# Design review: a nanobody against a glutaredoxin domain-containing protein

The target was a glutaredoxin domain-containing protein from Candidatus Marinimicrobia, possibly a single domain of it.

Target sequence: MKHLEIYTAEWCAVCLALKKMLEHEKIPYTEIDVTKKDNYKEFLYEKTGYWGTPGIVLDDKPLRGGFPELARLIHQGYFREKKED

Starting nanobody, numbered sequentially along the chain: QVQLVESGGGLVQAGGSLRLSCAASGSISSYYFVGWYRQAPGKQRELVAAILVRGFIYYADSVKGRFTLSRDNAKNTVYLQMNSLKPEDTAVYYCNVQDYGEYWGQGTQVTVSS

In silico complex, binder last:
């Protein structure tokens, strides 16, 4: 199963657009909202490998390349093939 | 390194229309995020509209139905058609594109009078 987690914040303009796109493409995802975390940058780095939002974790691994790589996978139909393993 | 040059801003009466253009110095077809932000005096910058992958287009609720975002990949240009303009649309409008980097235009002023 392809398990997508996105780390978002309310100051992240791109995050809302990303969520709407994922919903439109019918790609399931879990949202982790970091808006109220005191150490959100360190938390993001630990979980995603990047200091900012949106942060991307795919199949329990930080996605190398972040949102640009997620966009590439979506464009290539990665999520439209048969699903999980 | 891409350069973005915005044009088409100006003064217009409420109910009027403007078309903003953003000409890029290189190909824009490879960017996963191409769009427009705006910032009014004393307010936070907000995302107005963006083209994402696979042609998905996001519009802010405040502009949906009135603004139309498009691009012409052959001309490396992004357009924002703004119809039924309201005074609250008054802002500096910024073109933005994103790949692994992020690039901004200089901004173009849109002023909508009553």
């Amino acid at each position: 199963m392809k398990h997508l987690e996105i780390y978002t914040a309310e100051w992240c303009a791109v995050c809302l657009a990303l969520k709407k796109m994922l919903e439109h493409e019918k790609i399931p995802y879990t949202e982790i909202d970091v808006t109220k975390k005191d150490n959100y940058k360190e938390f993001l780095y630990e979980k995603t490998g990047y200091w900012g939002t949106p942060g991307i974790v795919l199949d329990d691994k930080p996605l190398r390349g972040g949102f640009p790589e997620l966009a590439r996978l979506i464009h290539q139909g990665y999520f439209r093939e048969k699903k999980e393993d | 390194q891409v350069q973005l040059v915005e044009s088409g801003g100006g003064l217009v009466q409420a109910g009027g229309s403007l078309r903003l253009s953003c000409a890029a110095s290189g190909s824009i077809s490879s960017y996963y995020f191409v769009g427009w932000y705006r910032q009014a005096p004393g307010k936070q910058r907000e995302l107005v509209a963006a083209i994402l992958v696979r042609g998905f287009i996001y519009y802010a609720d405040s502009v949906k139905g009135r603004f139309t975002l498009s691009r012409d990949n052959a001309k490396n240009t992004v357009y924002l058609q703004m119809n039924s303009l309201k005074p609250e649309d008054t802002a500096v409008y910024y073109c933005n594109v994103q790949d692994y980097g992020e690039y901004w235009g200089q901004g173009t002023q849109v002023t909508v009078s009553s």

All structures and binding effects here were computed rather than measured, and they could be mistaken.

## F56L

The F56L mutant was predicted to bind far less strongly than the running best, then the starting design. In the binder's CDR2, F56 had rested against K20, M21 and H24 on a target helix. With leucine, no reliable binding arrangement emerged, which suggested that a smaller, branched side chain could not replace the flat ring.

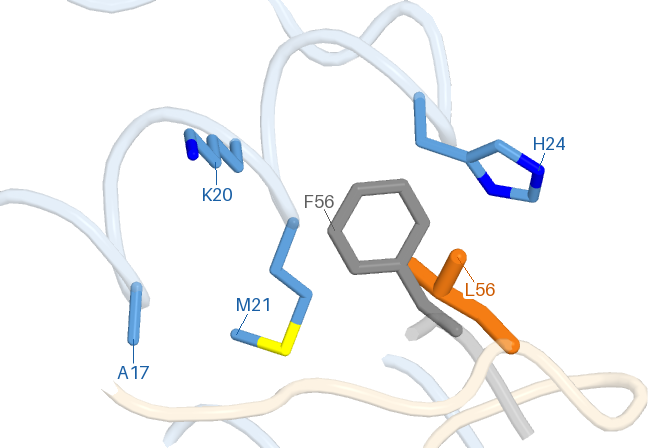
F56L beside target A17, K20, M21 and H24, with the old side chain gray, the new one orange and target residues blue. In every panel, a dashed line is a polar contact in that particular model; the text goes by what most predictions agree on, which may be fewer bonds.

## D99L

D99L was expected to weaken binding. The binder's D99, in CDR3, had only grazed target P68, and leucine made no lasting contact with the target. So marginal a contact did little to explain the loss.

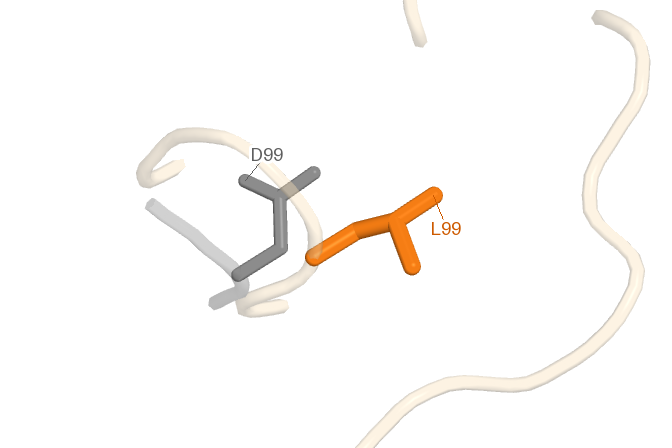
The binder's D99L change, with no target residue close enough to draw.

## Q98V

With Q98V in place, the binder was modelled as holding the target much more loosely. Its CDR3 residue Q98 had merely brushed target V14, yet the mutant could not be placed on the target with confidence. Glutamine may have supported the loop's shape in a way that the short, branched valine could not.

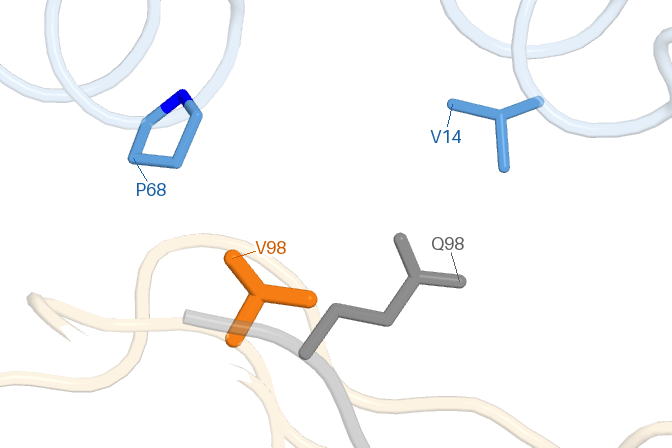
The binder's Q98V change near target V14 and P68.

## L52V

Placed in the running best, L52V appeared unfavorable to predicted binding. The binder's L52, in CDR2, had lain against target A17 and M21, whereas valine reached only M21. Binder R54 also lost contact with target R80. Valine preserved the hydrophobic character but probably lacked the reach and shape to fit this helix face.

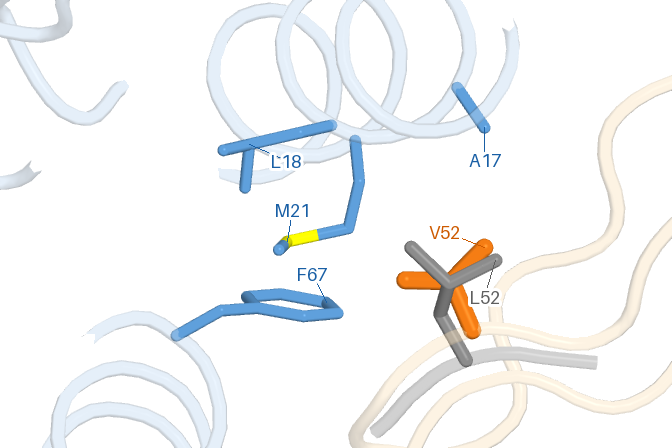
The binder's L52V change among target A17, L18, M21 and F67.

## Y100N

Computed engagement of the target waned sharply with Y100N. The tyrosine, in the binder's CDR3, had covered target G65 and P68, while asparagine scarcely reached P68, and binder Y32 lost its contact with target F67. Glycine and proline offer good surfaces for an aromatic ring, and a small amide was probably a poor substitute.

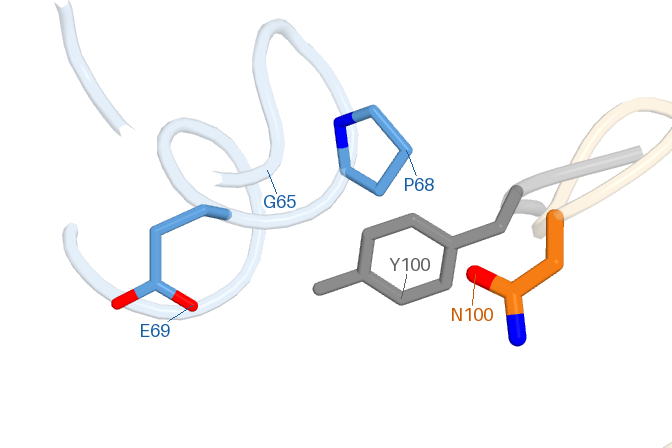
The binder's Y100N change near target G65, P68 and E69.

## R54Q

The R54Q mutant was predicted to bind less strongly than the running best. In CDR2, binder R54 had formed a salt bridge with target E25 and leaned on I74, H75 and R80. Glutamine only rested against E25. The bridge and the long side chain's packing apparently outweighed any repulsion from the target's positively charged R80.

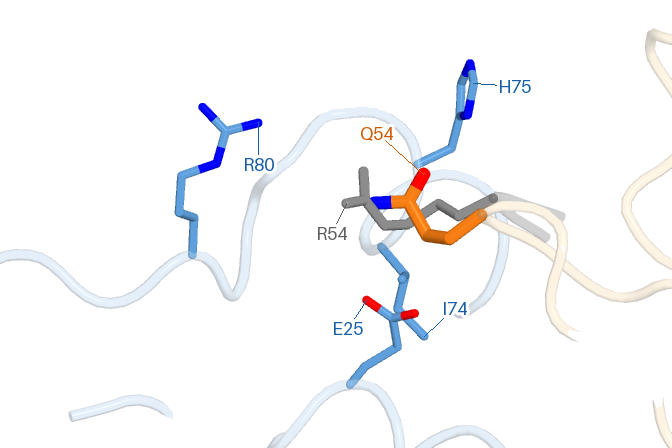
The binder's R54Q change with target E25, I74, H75 and R80.

## F56S

The prediction for F56S was a large loss of binding. Serine removed the binder ring that had covered target K20, M21 and H24, and no dependable complex was obtained. Together with the leucine result, this pointed to a need for a broad, probably aromatic surface here.

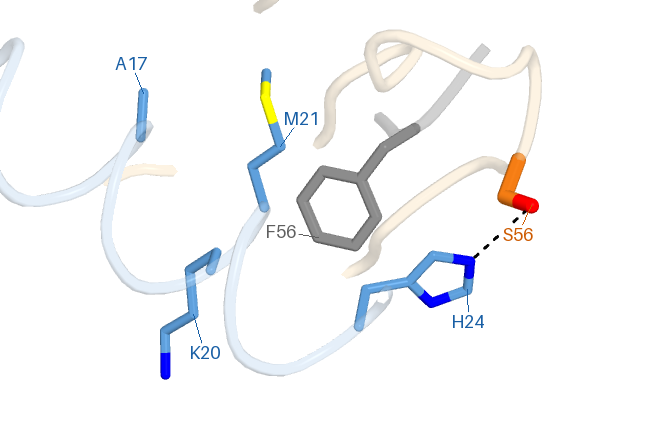
The binder's F56S change beside target A17, K20, M21 and H24.

## D99N

Once D99N was introduced, the binder was modelled as binding about as before, and the change was not kept. Asparagine skimmed target P68 just as aspartate had. The two are nearly the same shape, so the negative charge seemed dispensable.

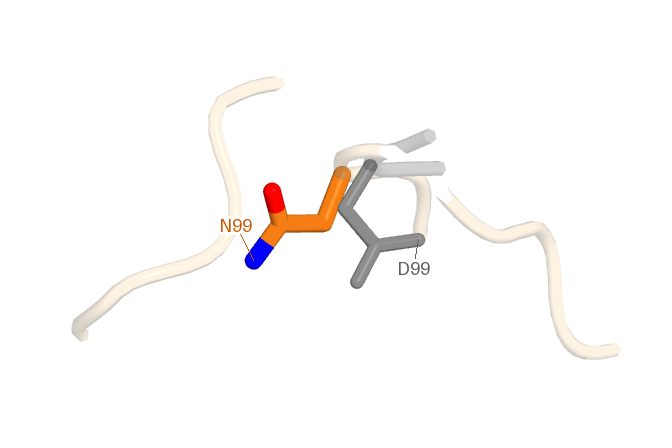
The binder's D99N change, with no target residue near enough to show.

## Y58L

In the running best, Y58L was computed to be strongly unfavorable to binding. The binder's CDR2 tyrosine had stretched across target L16, A17 and K20, and with leucine the binder's placement became uncertain. The starting design appeared to depend on that coverage of the helix.

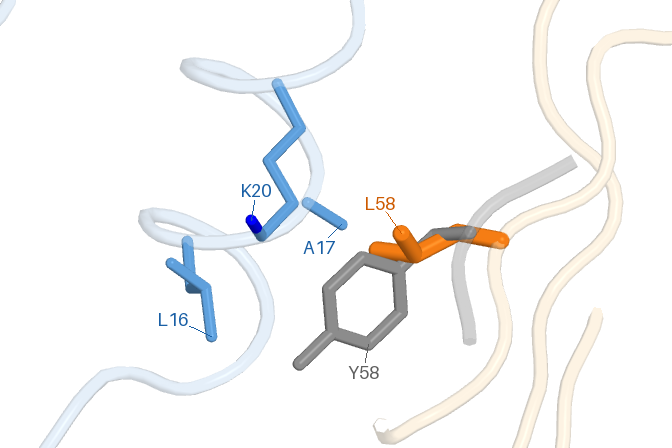
The binder's Y58L change against target L16, A17 and K20.

## F33M

Predicted engagement intensified with F33M, and this mutant became the running best. In the binder's CDR1, methionine lay against target V14, as phenylalanine had. Elsewhere, binder D61 gained a salt bridge with target K20, while binder L52 and R54 parted from target A17 and R80, respectively. The flexible methionine may have let the binder settle differently, since its own contact did not explain the gain.

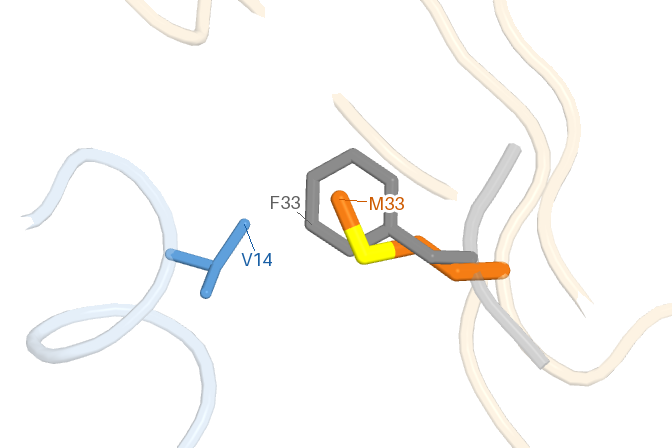
The binder's F33M change next to target V14.

## L52I

The L52I mutant was predicted to bind far less strongly than the running best, which now carried F33M. Isoleucine kept leucine's contact with target M21, and binder Y37 gained one with target A13, so the contacts did not account for the drop. Like valine, isoleucine branches next to the backbone, which may have fitted poorly here.

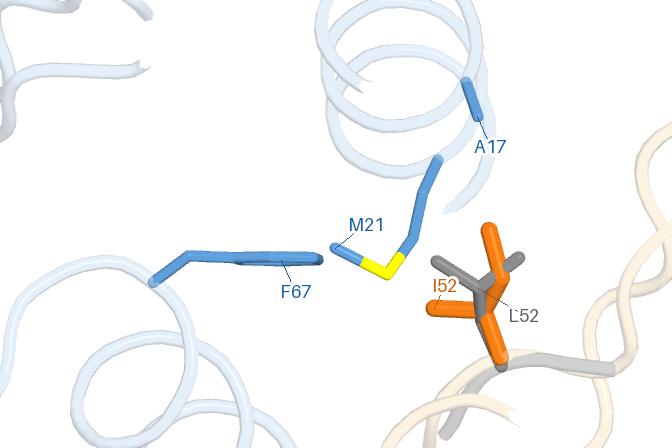
The binder's L52I change near target A17, M21 and F67.

## D99A

D99A was expected to weaken binding. Alanine, like aspartate, only brushed target P68, but the neighboring binder residue Y100 lost a hydrogen bond to target E69. This suggested that a short polar side chain at position 99 helped arrange CDR3, consistent with the leucine and asparagine results.

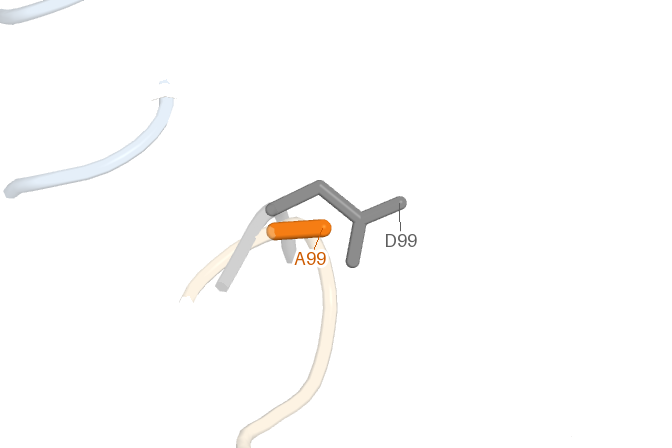
The binder's D99A change, with no target residue within drawing range.

## Y32V

With Y32V, the modelled binder held the target more tightly, and the change joined F33M in the running best. The CDR1 tyrosine had contacted target F67, P68 and A71, whereas valine met P68, A71 and R72. Binder M33 and L52 now reached target F67, and binder V53 reached target H75. Removing the bulky ring plausibly let these neighbors approach the helix.

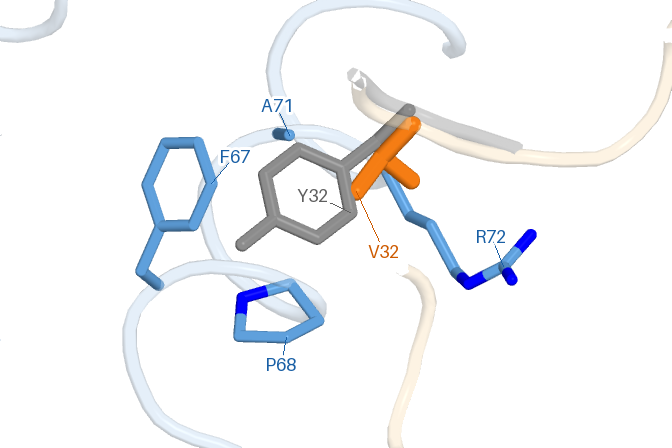
The binder's Y32V change with target F67, P68, A71 and R72.

## Y58L on Y32V/F33M

Placed in this running best, Y58L was predicted to favor binding, and it was carried forward. Leucine retained target K20 but gave up tyrosine's contacts with L16 and A17, and the binder shifted on the target. Its S30 gained a hydrogen bond to target H75 and its Y31 settled against R72 and H75, while its V32 left target P68, A71 and R72.

The same change had been very damaging in the starting design. The remodelled CDR1 probably allowed an alternative seating, although the separate roles of F33M and Y32V in this reversal were not tested.

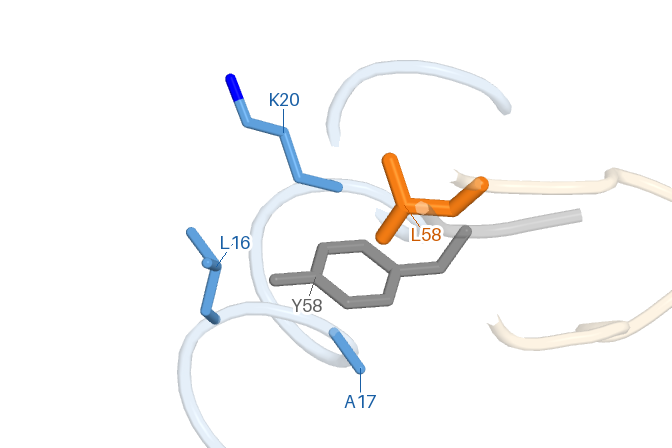
Y58L in the Y32V/F33M binder, beside target L16, A17 and K20.

## L52Q

Computed engagement fell steeply with L52Q. In the running best, binder L52 again touched target A17 as well as M21. Glutamine kept M21 and hydrogen-bonded to the A17 backbone, but binder F56 came away from target K20 and M21. The new bond apparently could not repay the cost of putting a polar group in a hydrophobic patch and disturbing the nearby ring.

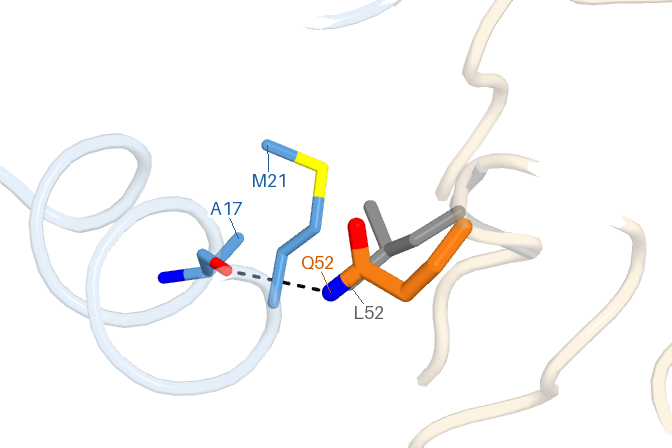
The binder's L52Q change against target A17 and M21.

## D99E

The D99E mutant was predicted to bind less strongly than the running best. Glutamate kept the charge and the glancing contact with target P68, but binder S30 lost its hydrogen bond to target H75. The route of that indirect effect was unclear. Across the substitutions at 99, an aspartate-like size and polarity seemed to matter more than charge.

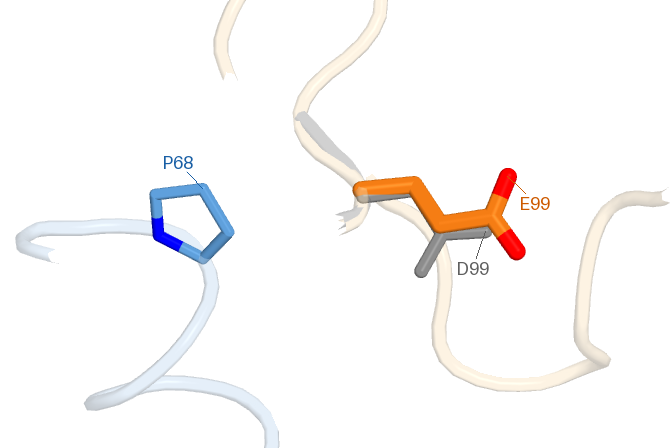
The binder's D99E change near target P68.

## L52Y

L52Y was expected to weaken binding greatly. Tyrosine kept target M21, lost A17 and extended to E25, forming a hydrogen bond there. Binder V32 and Y100 picked up target P68 and R72, respectively, but binder S30 lost its bond to target H75, and Y31 left R72 and H75. The larger ring probably pushed the binder out of its seating.

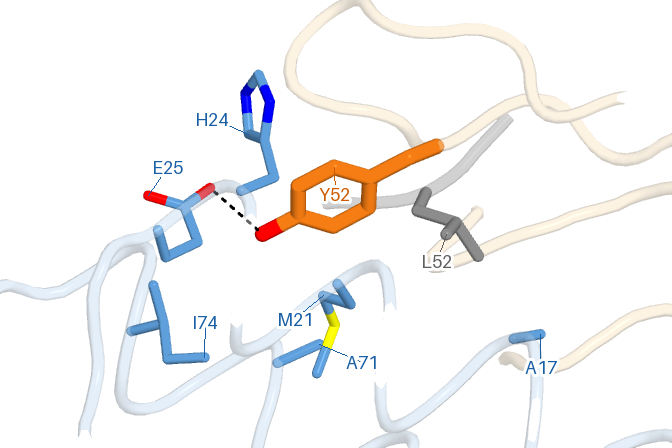
The binder's L52Y change among target A17, M21, H24, E25, A71 and I74.

## V53T

Once V53T was introduced, the binder was modelled as binding much more loosely. Its CDR2 valine had nestled among target M21, E25, A71, I74 and H75. Threonine lost A71 and hydrogen-bonded to the side chain and backbone of H75. Binder V32 gained target A71 and R72, and binder R54 regained target R80, but the hold of binder S30 and Y31 on the target's R72 and H75 patch was lost. As threonine and valine are similar in size, the hydroxyl was the likely cause, perhaps by competing for H75.

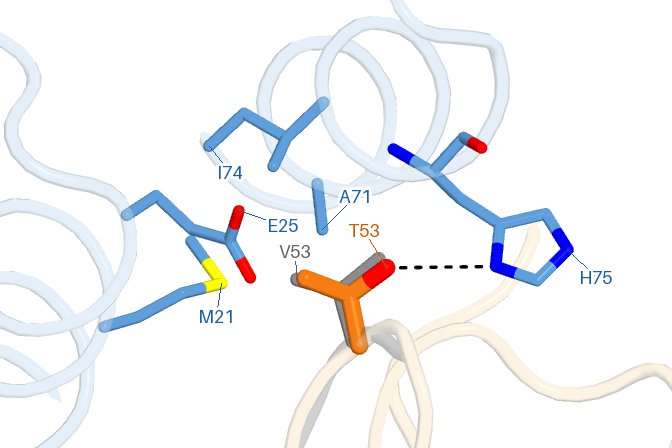
The binder's V53T change among target M21, E25, A71, I74 and H75.

## S30N

In the running best, S30N appeared highly unfavorable to predicted binding. The CDR1 serine had hydrogen-bonded to target H75, while asparagine found no stable partner on the target. Binder L52, V53 and F56 also lost target A17, H75 and K20, respectively. The short hydroxyl probably set a spacing that the longer amide could not reproduce.

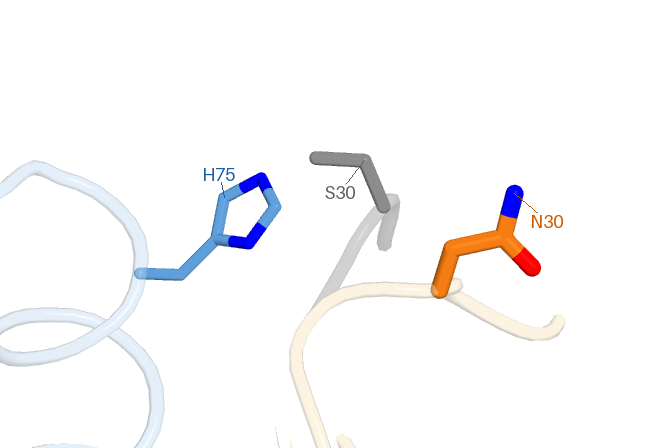
The binder's S30N change next to target H75.

## Y32V/F33M/Y58L

The best design overall carried Y32V/F33M/Y58L. It was predicted to bind far better than the starting nanobody, and its interface was modelled with confidence.

Final sequence: QVQLVESGGGLVQAGGSLRLSCAASGSISSYVMVGWYRQAPGKQRELVAAILVRGFILYADSVKGRFTLSRDNAKNTVYLQMNSLKPEDTAVYYCNVQDYGEYWGQGTQVTVSS

In this complex, binder M33 lay against target F67 and A71, and binder Q98 against F67 and P68. The framework also contributed: Y37 met target A13 and V14, Q44 met W11, L47 met L16, and W104 met V14. Binder V32 and Y100 were no longer among the main contacts.

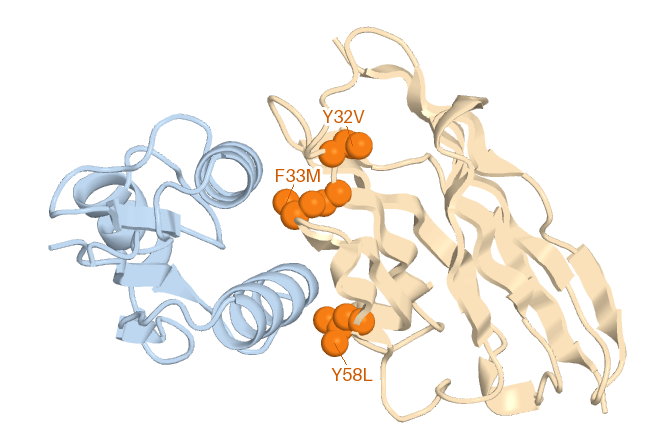
The whole final complex, with the target pale blue, the binder pale orange and the side chains changed by Y32V/F33M/Y58L as orange spheres.

## What the predictions favored

The predictions favored a hydrophobic CDR2 set against the target helices bearing M21 and H75. That meant leucine at binder position 52, nonpolar valine at 53 and an aromatic ring at 56, with arginine at 54 pairing with target E25. In CDR1, they favored a small hydroxyl at 30 and tyrosine at 31 against target H75, supported by compact valine at 32 and flexible methionine at 33. Leucine at 58 was preferred only after the CDR1 changes.

In CDR3, binder position 99 suited aspartate or asparagine, and Q98 and Y100 were worth keeping, though both were tested only in the starting design. The changes to avoid were shrinking binder F56, reshaping L52, lengthening S30, neutralizing R54, and adding polar groups at 52 or 53, where new hydrogen bonds came with lost contacts elsewhere and much weaker predicted binding.